User: My target is a protein-tyrosine-phosphatase from Gemmatimonadota: MPSSRLHARRRRSAQIRLGSVTPRSILFVCHGNICRSPFAAAALLRSCPPDIASGVKVASAGFIGPDRSAPPNALVAASKFGVDLSTHRSALVTSESLRAADLVVVMSEQQAHNIRARVNASTFVLVLGDLDPKPVNRRTILDPWGQPDAAFDESYDRIDRCVRELVRIISGTH

The starting minibinder is: MDEYLEDLEEEFETEVEEAREEFQRNEEYNAEVERGERYLEDFDHEREYRSFLEFLEAEYLGKLLIYFLFFA

Here is the predicted structure of the unmutated complex.
């Protein structure tokens, strides 16, 4: 039950902070930008009402390996959520892209730590897993790369849950 | 038992464990990128991991110190 208290605290904090902003530029970040962050960006656009979607720019980036494609099992898993990653090419996080975003969404606290000095002081850096409506004992959304198909299904299901919460909250602030 | 101290220890231990798992997963992908002759500029993966561990330790010890100075 201690893990349940940690998640509940983090979720409340994230909900409060997110409810106080009206993001117009959202950057999803993960390590390689081929599995998690491109799916999250696409899932957000798929979930957004059209009037909210027209007011928000959404992008994704990673720390390593630009100009790479999503792997085949990511394409299969994403298709189950109505997301098509077949044309995605990975992009590196840059100081410019971080400064341009008013909301940066990461998959782990370690990723947040890595970028915190390069974002504007007013930019909210959100750990996506903190929005998960299910009780969880892991904060990080695990990288499914190199893992069996079930790991992709699990990570994408969790990203989808968290992104739907993100959309719900920011829809209330627009 | 002090619930605050238990929560601090659990947060520290779980964050360290998750960081280690993430580092290992990142190592596997980094090796794939390097086999493809991709460039790793602007990001020292090992240094950032060690920096994060140091950050976690400093925050944990700092919170313990504050607790024992003001609440013990």
């Amino acid at each position: 039950m201690p893990s349940s208290r940690l998640h509940a605290r983090r979720r409340r904090s994230a909900q409060i902070r997110l409810g106080s902003v009206t993001p117009r530029s959202i950057l999803f970040v993960c390590h390689g930008n081929i599995c998690r962050s491109p799916f999250a960006a696409a899932a957000l656009l798929r979930s957004c009402p059209p009037d909210i979607a027209s007011g928000v720019k959404v992008a994704s980036a990673g720390f390593i390996g630009p100009d790479r494609s999503a792997p085949p099992n990511a394409l299969v898993a994403a298709s189950k959520f109505g997301v098509d990653l077949s044309t995605h090419r990975s992009a590196l996080v840059t100081s410019e892209s971080l400064r341009a975003a008013d909301l940066v969404v990461v998959m782990s606290e370690q990723q947040a730590h890595n970028i915190r000095a390069r974002v504007n002081a007013s930019t909210f850096v959100l750990v996506l897993g903190d929005l998960d409506p299910k009780p969880v004992n892991r904060r990080t959304i695990l990288d499914p790369w190199g893992q069996p198909d079930a790991a992709f299904d699990e990570s994408y299901d969790r990203i989808d849950r968290c992104v739907r919460e993100l959309v719900r909250i920011i829809s209330g602030t627009h | 038992m002090d619930e605050y101290l238990e929560d601090l220890e659990e947060e520290f231990e779980t964050e360290v464990e998750e960081a280690r798992e993430e580092f290992q997963r990142n190592e596997e992908y980094n090796a794939e990128v390097e086999r493809g002759e991709r460039y790793l500029e602007d990001f020292d993966h090992e240094r950032e991991y060690r920096s994060f561990l140091e950050f976690l330790e400093a925050e944990y010890l700092g919170k313990l110190l504050i607790y024992f100075l003001f609440f013990a």

How does it sit?

Expert: The binder's first helix begins with acidic residues facing target R5, R9 and R10. Further along, its E18 meets the target's R138 to T140 stretch, E22 hydrogen-bonds to S108, Q110 and Q111, and Y29 lies against H31, G32, I34 and W145. Binder F43, in the connecting loop, touches target F63 and I64, while F52 and F55 of the second helix rest on target H113. All structures and binding effects here are computed estimates, untested by experiment.

User: What does R38E do in the binder's loop?

Expert: It is predicted to be advantageous, and this mutant becomes the incumbent. R38 has no lasting hold on the target, whereas E38 lies against target P66 and forms a backbone hydrogen bond with G65. Binder Y39 and L40 also settle onto target I64 and F63. With no new salt bridge, the likely benefit is a better seated loop.

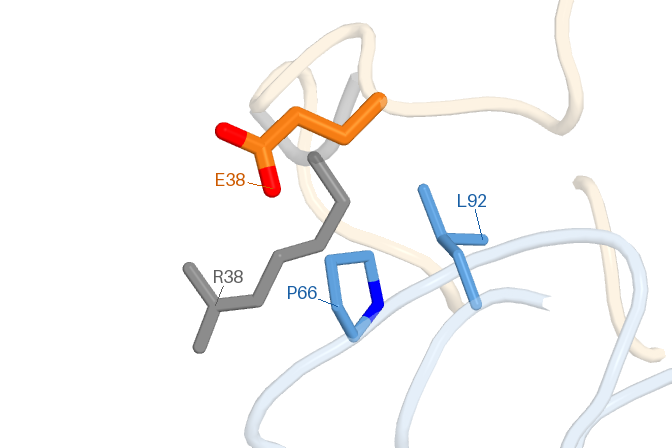
R38E near target P66 and L92, with the old binder laid onto the new pose, the old side chain gray, the new one orange and target residues blue. Each close-up shows one of several predicted models, with close polar atoms joined by dashes; a bond that most other predictions lack is treated as absent in the text.

User: And E10Y+N26D, in the first helix?

Expert: The pair is expected to help, so both swaps carry forward. In the incumbent, E10 touches only target P2, while Y10 covers P2, S3 and L6, a largely nonpolar patch that plausibly suits a ring. Binder E6 also gains a salt bridge to target R5. D26 keeps the contact with target H31 but brings negative charge near D143. The tyrosine looks the likelier contributor, though neither swap is tried alone.

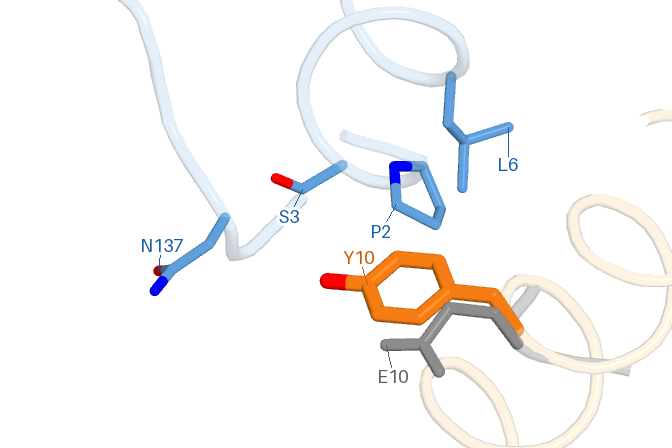
E10Y with target P2, S3, L6 and N137.

User: What about E11Q+E22L+E41Q?

Expert: This mutant is predicted to be damaging and is dropped. Q11 still touches target L6 but loses the salt bridges to R9 and R10. L22 rests against target T140, giving up the hydrogen bonds to S108, Q110 and Q111, which a leucine side chain cannot make. In the loop, position 41 loses its backbone bond to target R118. Any of these losses could contribute.

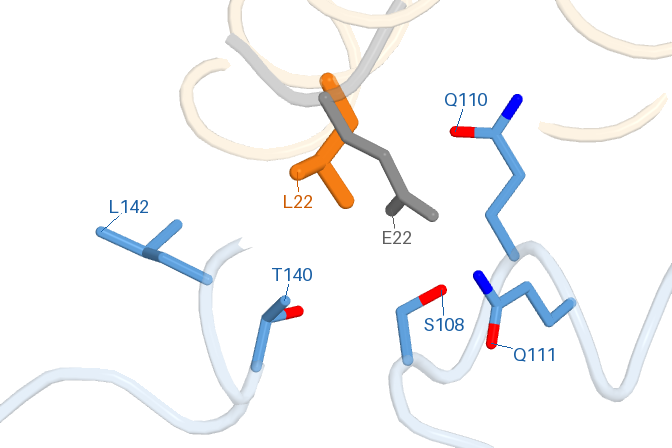
E22L with target S108, Q110, Q111, T140 and L142.

User: How does F43Y fare?

Expert: It is predicted to be tolerated, without displacing the incumbent. F43 touches target F63 and N114. The tyrosine keeps F63, and binder E48 picks up N114. The added hydroxyl finds no hydrogen-bond partner on the target.

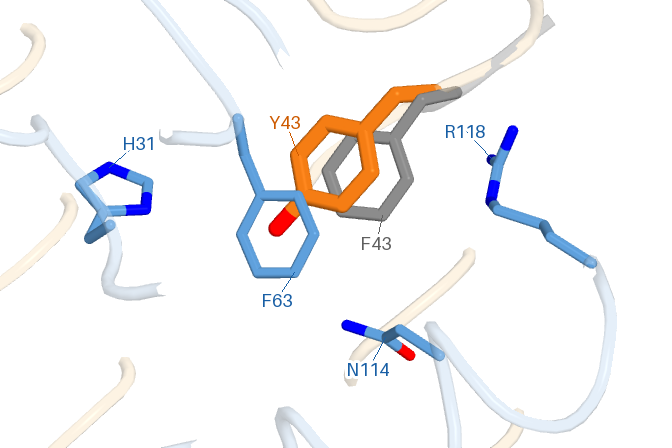
F43Y with target H31, F63, N114 and R118.

User: Suppose arginine goes back in, with E38R?

Expert: That is expected to hurt, so E38 stays. The contact with target P66 disappears, and the arginine only grazes F63, I64 and L92. Binder L40 also loses target T94, and F43 loses N114. The swap in both directions thus favors glutamate, perhaps through how the loop lies.

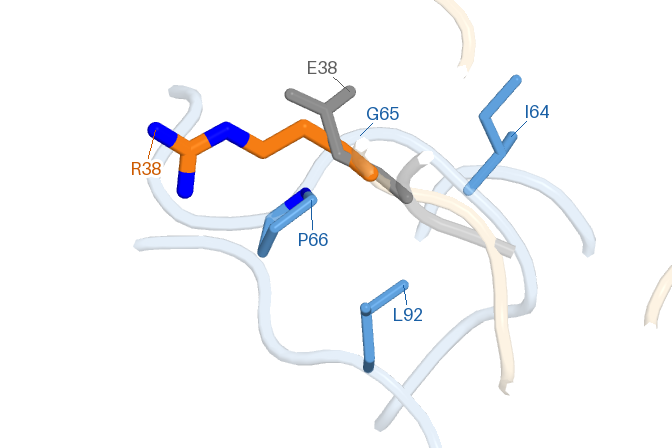
E38R with target I64, G65, P66 and L92.

User: What happens with E18L+E21K+L40R?

Expert: The combination is predicted to be severely damaging and is discarded. L18 touches target T140 and L142 but lacks the glutamate's hydrogen bonds to R139 and T140. K21 puts a positive charge where E21 pairs with target R138, and that bridge vanishes. R40 touches only target L92, losing the leucine's backbone bond to F63 and its contacts with F63, V93, T94 and R118. The binder also moves on the target, so blame is hard to divide.

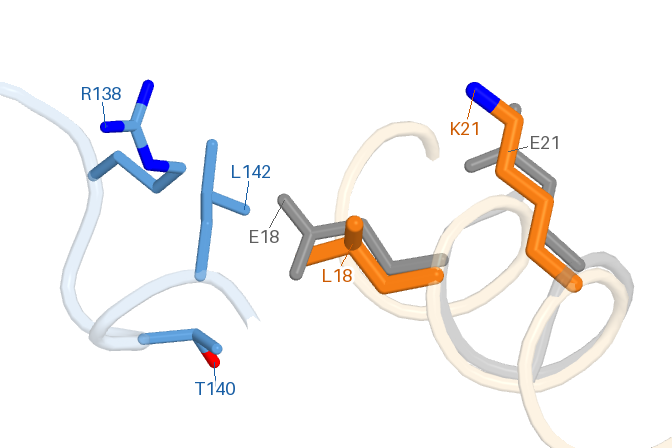
E18L and E21K with target R138, T140 and L142, the old binder laid onto the new pose.

User: And L40S alone?

Expert: Little change is expected, and the incumbent keeps its leucine. Serine no longer reaches target T94 or R118, but it retains the backbone bond to F63, still touches F63 and V93, and adds a hydrogen bond to the V93 backbone. Main-chain placement may matter more here than a large nonpolar side chain.

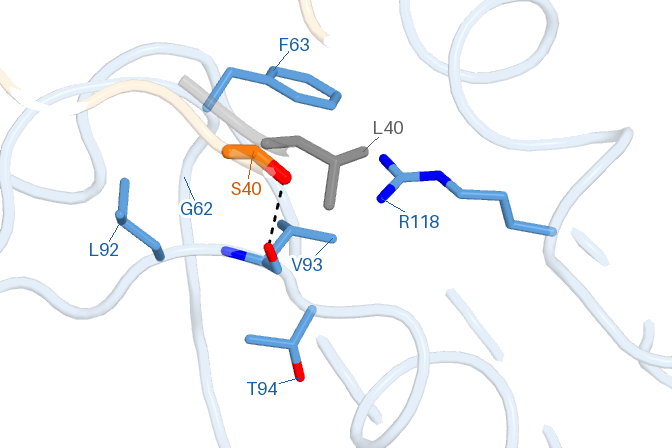
L40S with target G62, F63, L92, V93, T94 and R118.

User: What does E18D do?

Expert: It is predicted to be damaging, so E18 remains. Aspartate keeps the hydrogen bonds to target T140 and even forms a salt bridge with R138, but it loses all contact with R139, including the bond to its backbone. Binder A19 also loses its backbone bond to target Q110. Since the charge is unchanged, the glutamate's extra carbon of reach probably matters.

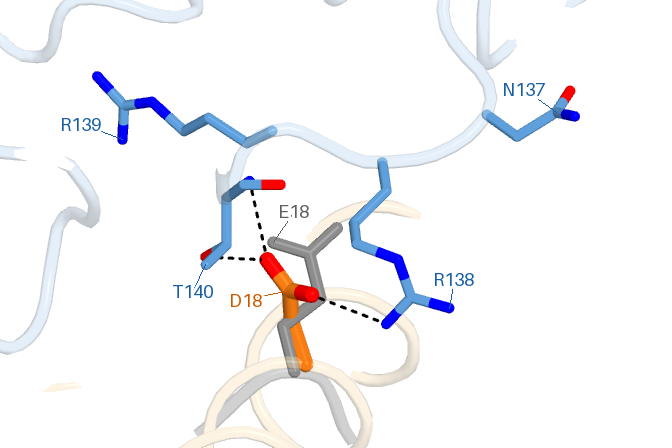
E18D with target N137, R138, R139 and T140.

User: How about F43V?

Expert: Valine is predicted to be tolerated, though it is not adopted. Where the ring rests on target F63 and N114, V43 merely brushes F63 and R118. Binder L40 meanwhile gains contacts with target G65, P66 and L92, which may compensate. An aromatic side chain appears optional here.

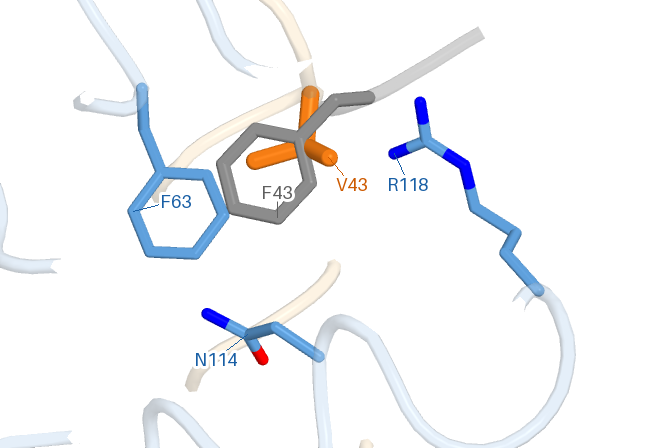
F43V with target F63, N114 and R118.

User: What about D7L+E18Y+D26Y?

Expert: Together they are expected to hurt, and none is kept. L7 trades a salt bridge with target R5 for contact with P2 and L6, and binder E3 and E6 lose their bridges to R5 too. Y18 touches target R138 and bonds to the N137 backbone, but abandons R139 and T140. Y26 stays against target H31 and removes the charge near D143. Any relief from that seems outweighed by the lost polar contacts.

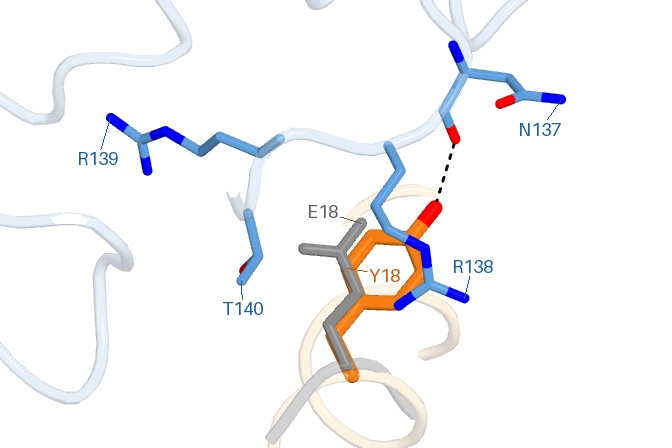
E18Y with target N137, R138, R139 and T140.

User: And E6G+Y10F+D26E?

Expert: This mutant is predicted to be very damaging and is set aside. It cannot be placed reliably on the target, so its contacts are unknown. G6 removes the side chain that meets target P2 and R5, and may loosen the helix. F10 drops the hydroxyl from the ring covering target P2, S3 and L6, and E26 lengthens an acid already near target D143. Which of these matters is unresolved.

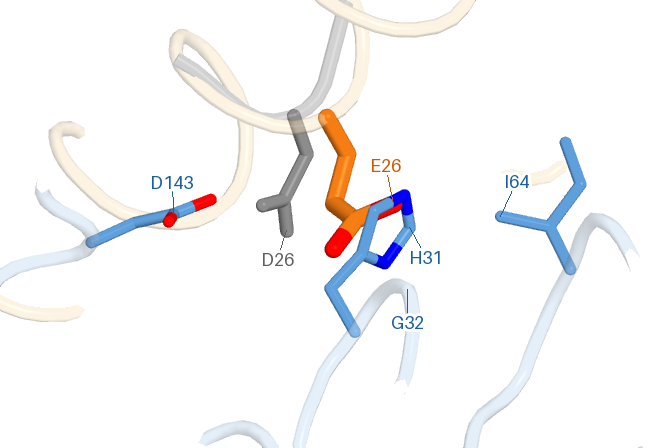
D26E with target H31, G32, I64 and D143, the mutant laid onto the earlier design's pose.

User: What comes of E37A+Y49F+S51N?

Expert: The set is predicted to be advantageous and makes the new incumbent. In the loop, E37 has no persistent partner, while the small, nonpolar A37 sits against target I64. Binder R35 and D42 gain backbone bonds to target R68 and R118, respectively. In the second helix, position 49 only skims target Q110 with either ring, and N51 loses the serine's hydrogen bond to target H113. A closer-fitting loop is a plausible explanation, but no swap is isolated.

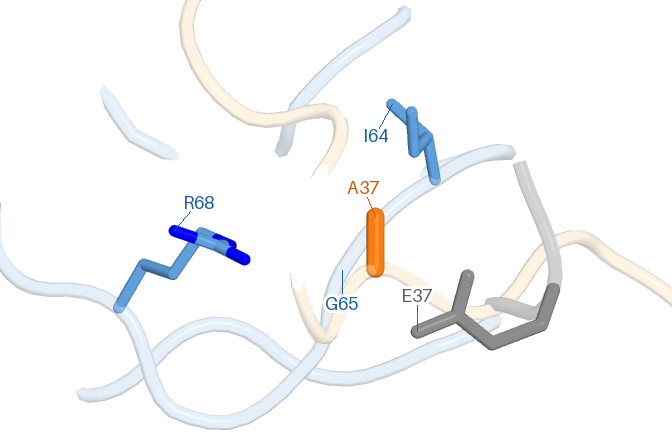
E37A with target I64, G65 and R68, the old binder laid onto the new pose.

User: Does I66F change anything?

Expert: It is expected to be neutral, so the incumbent stands. Neither isoleucine nor phenylalanine engages the target from this part of the second helix.

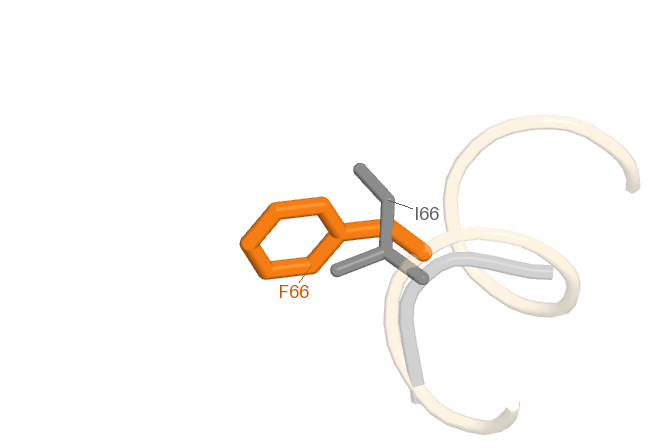
I66F, with no target residue close enough to draw.

User: How does A37E+F52G do?

Expert: The prediction is that it hurts, and both swaps are rejected. E37 still touches target I64 and adds G65. G52 makes a backbone bond to target H113 but has nothing to replace the ring lying across E109, Q110 and H113. Binder A19 and E22 also lose their bonds to target Q110. The missing ring is the likelier cause, along with glycine's poor helix support, though the restored glutamate may contribute.

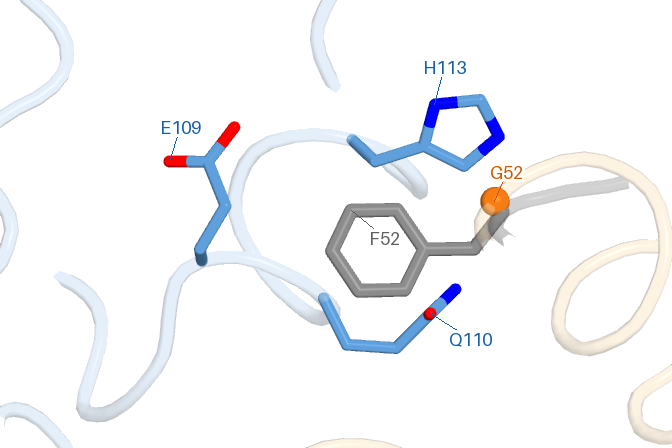
F52G with target E109, Q110 and H113.

User: And L40S+F55Y?

Expert: They are predicted to be tolerated, leaving the incumbent as it is. S40 again keeps its contact and backbone bond with target F63, though it lets go of V93 and R118, and binder E41 and D42 lose their backbone bonds to R118. Y55 rests on target H113 just as phenylalanine does, and binder E48 gains a hydrogen bond to target N114.

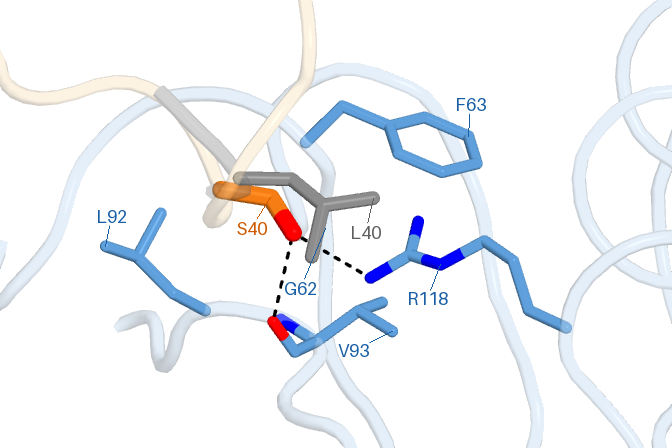
L40S with target G62, F63, L92, V93 and R118.

User: What about R50E?

Expert: No real effect is expected, and R50 stays. Neither side chain holds onto the target from this second-helix position, which probably explains why reversing the charge matters so little.

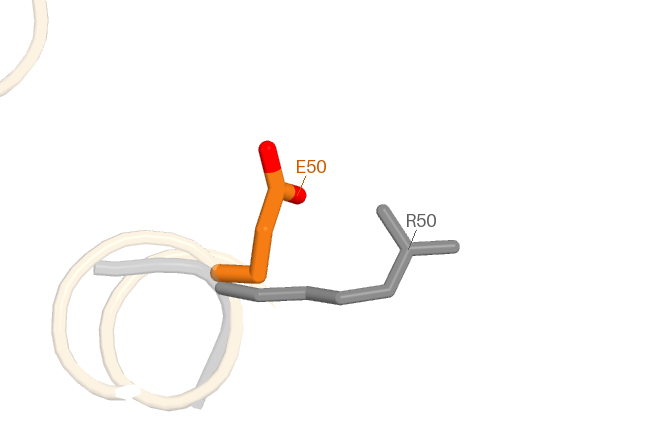
R50E, with no target residue near enough to show.

User: Which design comes out best?

Expert: The incumbent carrying E10Y+N26D+E37A+R38E+Y49F+S51N, which is predicted to be far better than the start and has a confidently modeled interface: MDEYLEDLEYEFETEVEEAREEFQRDEEYNAEVERGAEYLEDFDHEREFRNFLEFLEAEYLGKLLIYFLFFA

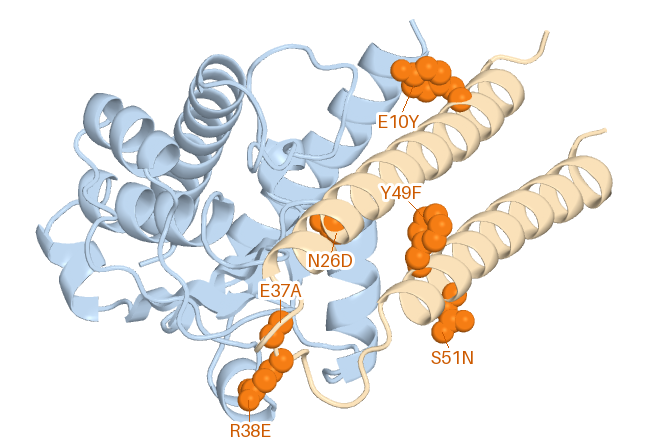
The whole final complex, with the target pale blue, the binder pale orange and the side chains that differ from the start as orange spheres.

User: So what does this target want from a binder?

Expert: The predictions favor an acidic first helix facing the target's arginines: binder E3, E6 and D7 at R5, E11 and E15 at R9, R10 and R139, and E21 at R138. Glutamate is preferred at 18, where it reaches the backbone of target R139 and T140 and even aspartate falls short. Binder E22 supplies hydrogen bonds to target S108, Q110 and Q111.

Rings are favored at binder 10, over target P2, S3 and L6, and at 52, across E109, Q110 and H113, although that evidence comes from combined swaps. Binder Y29, against target I34 and W145, is never varied. The loop does best lying along target F63 to P66, with glutamate at 38 and possibly alanine at 37. There is latitude at binder 40 (leucine or serine), 43 (phenylalanine, tyrosine or valine) and 55 (phenylalanine or tyrosine), and at the noncontacting 50 and 66.

The predictions argue against arginine at 38 and shortening E18. Less certainly, they also disfavor neutralizing or reversing the interface acids, arginine at 40, and glycine at the helical contact positions 6 and 52.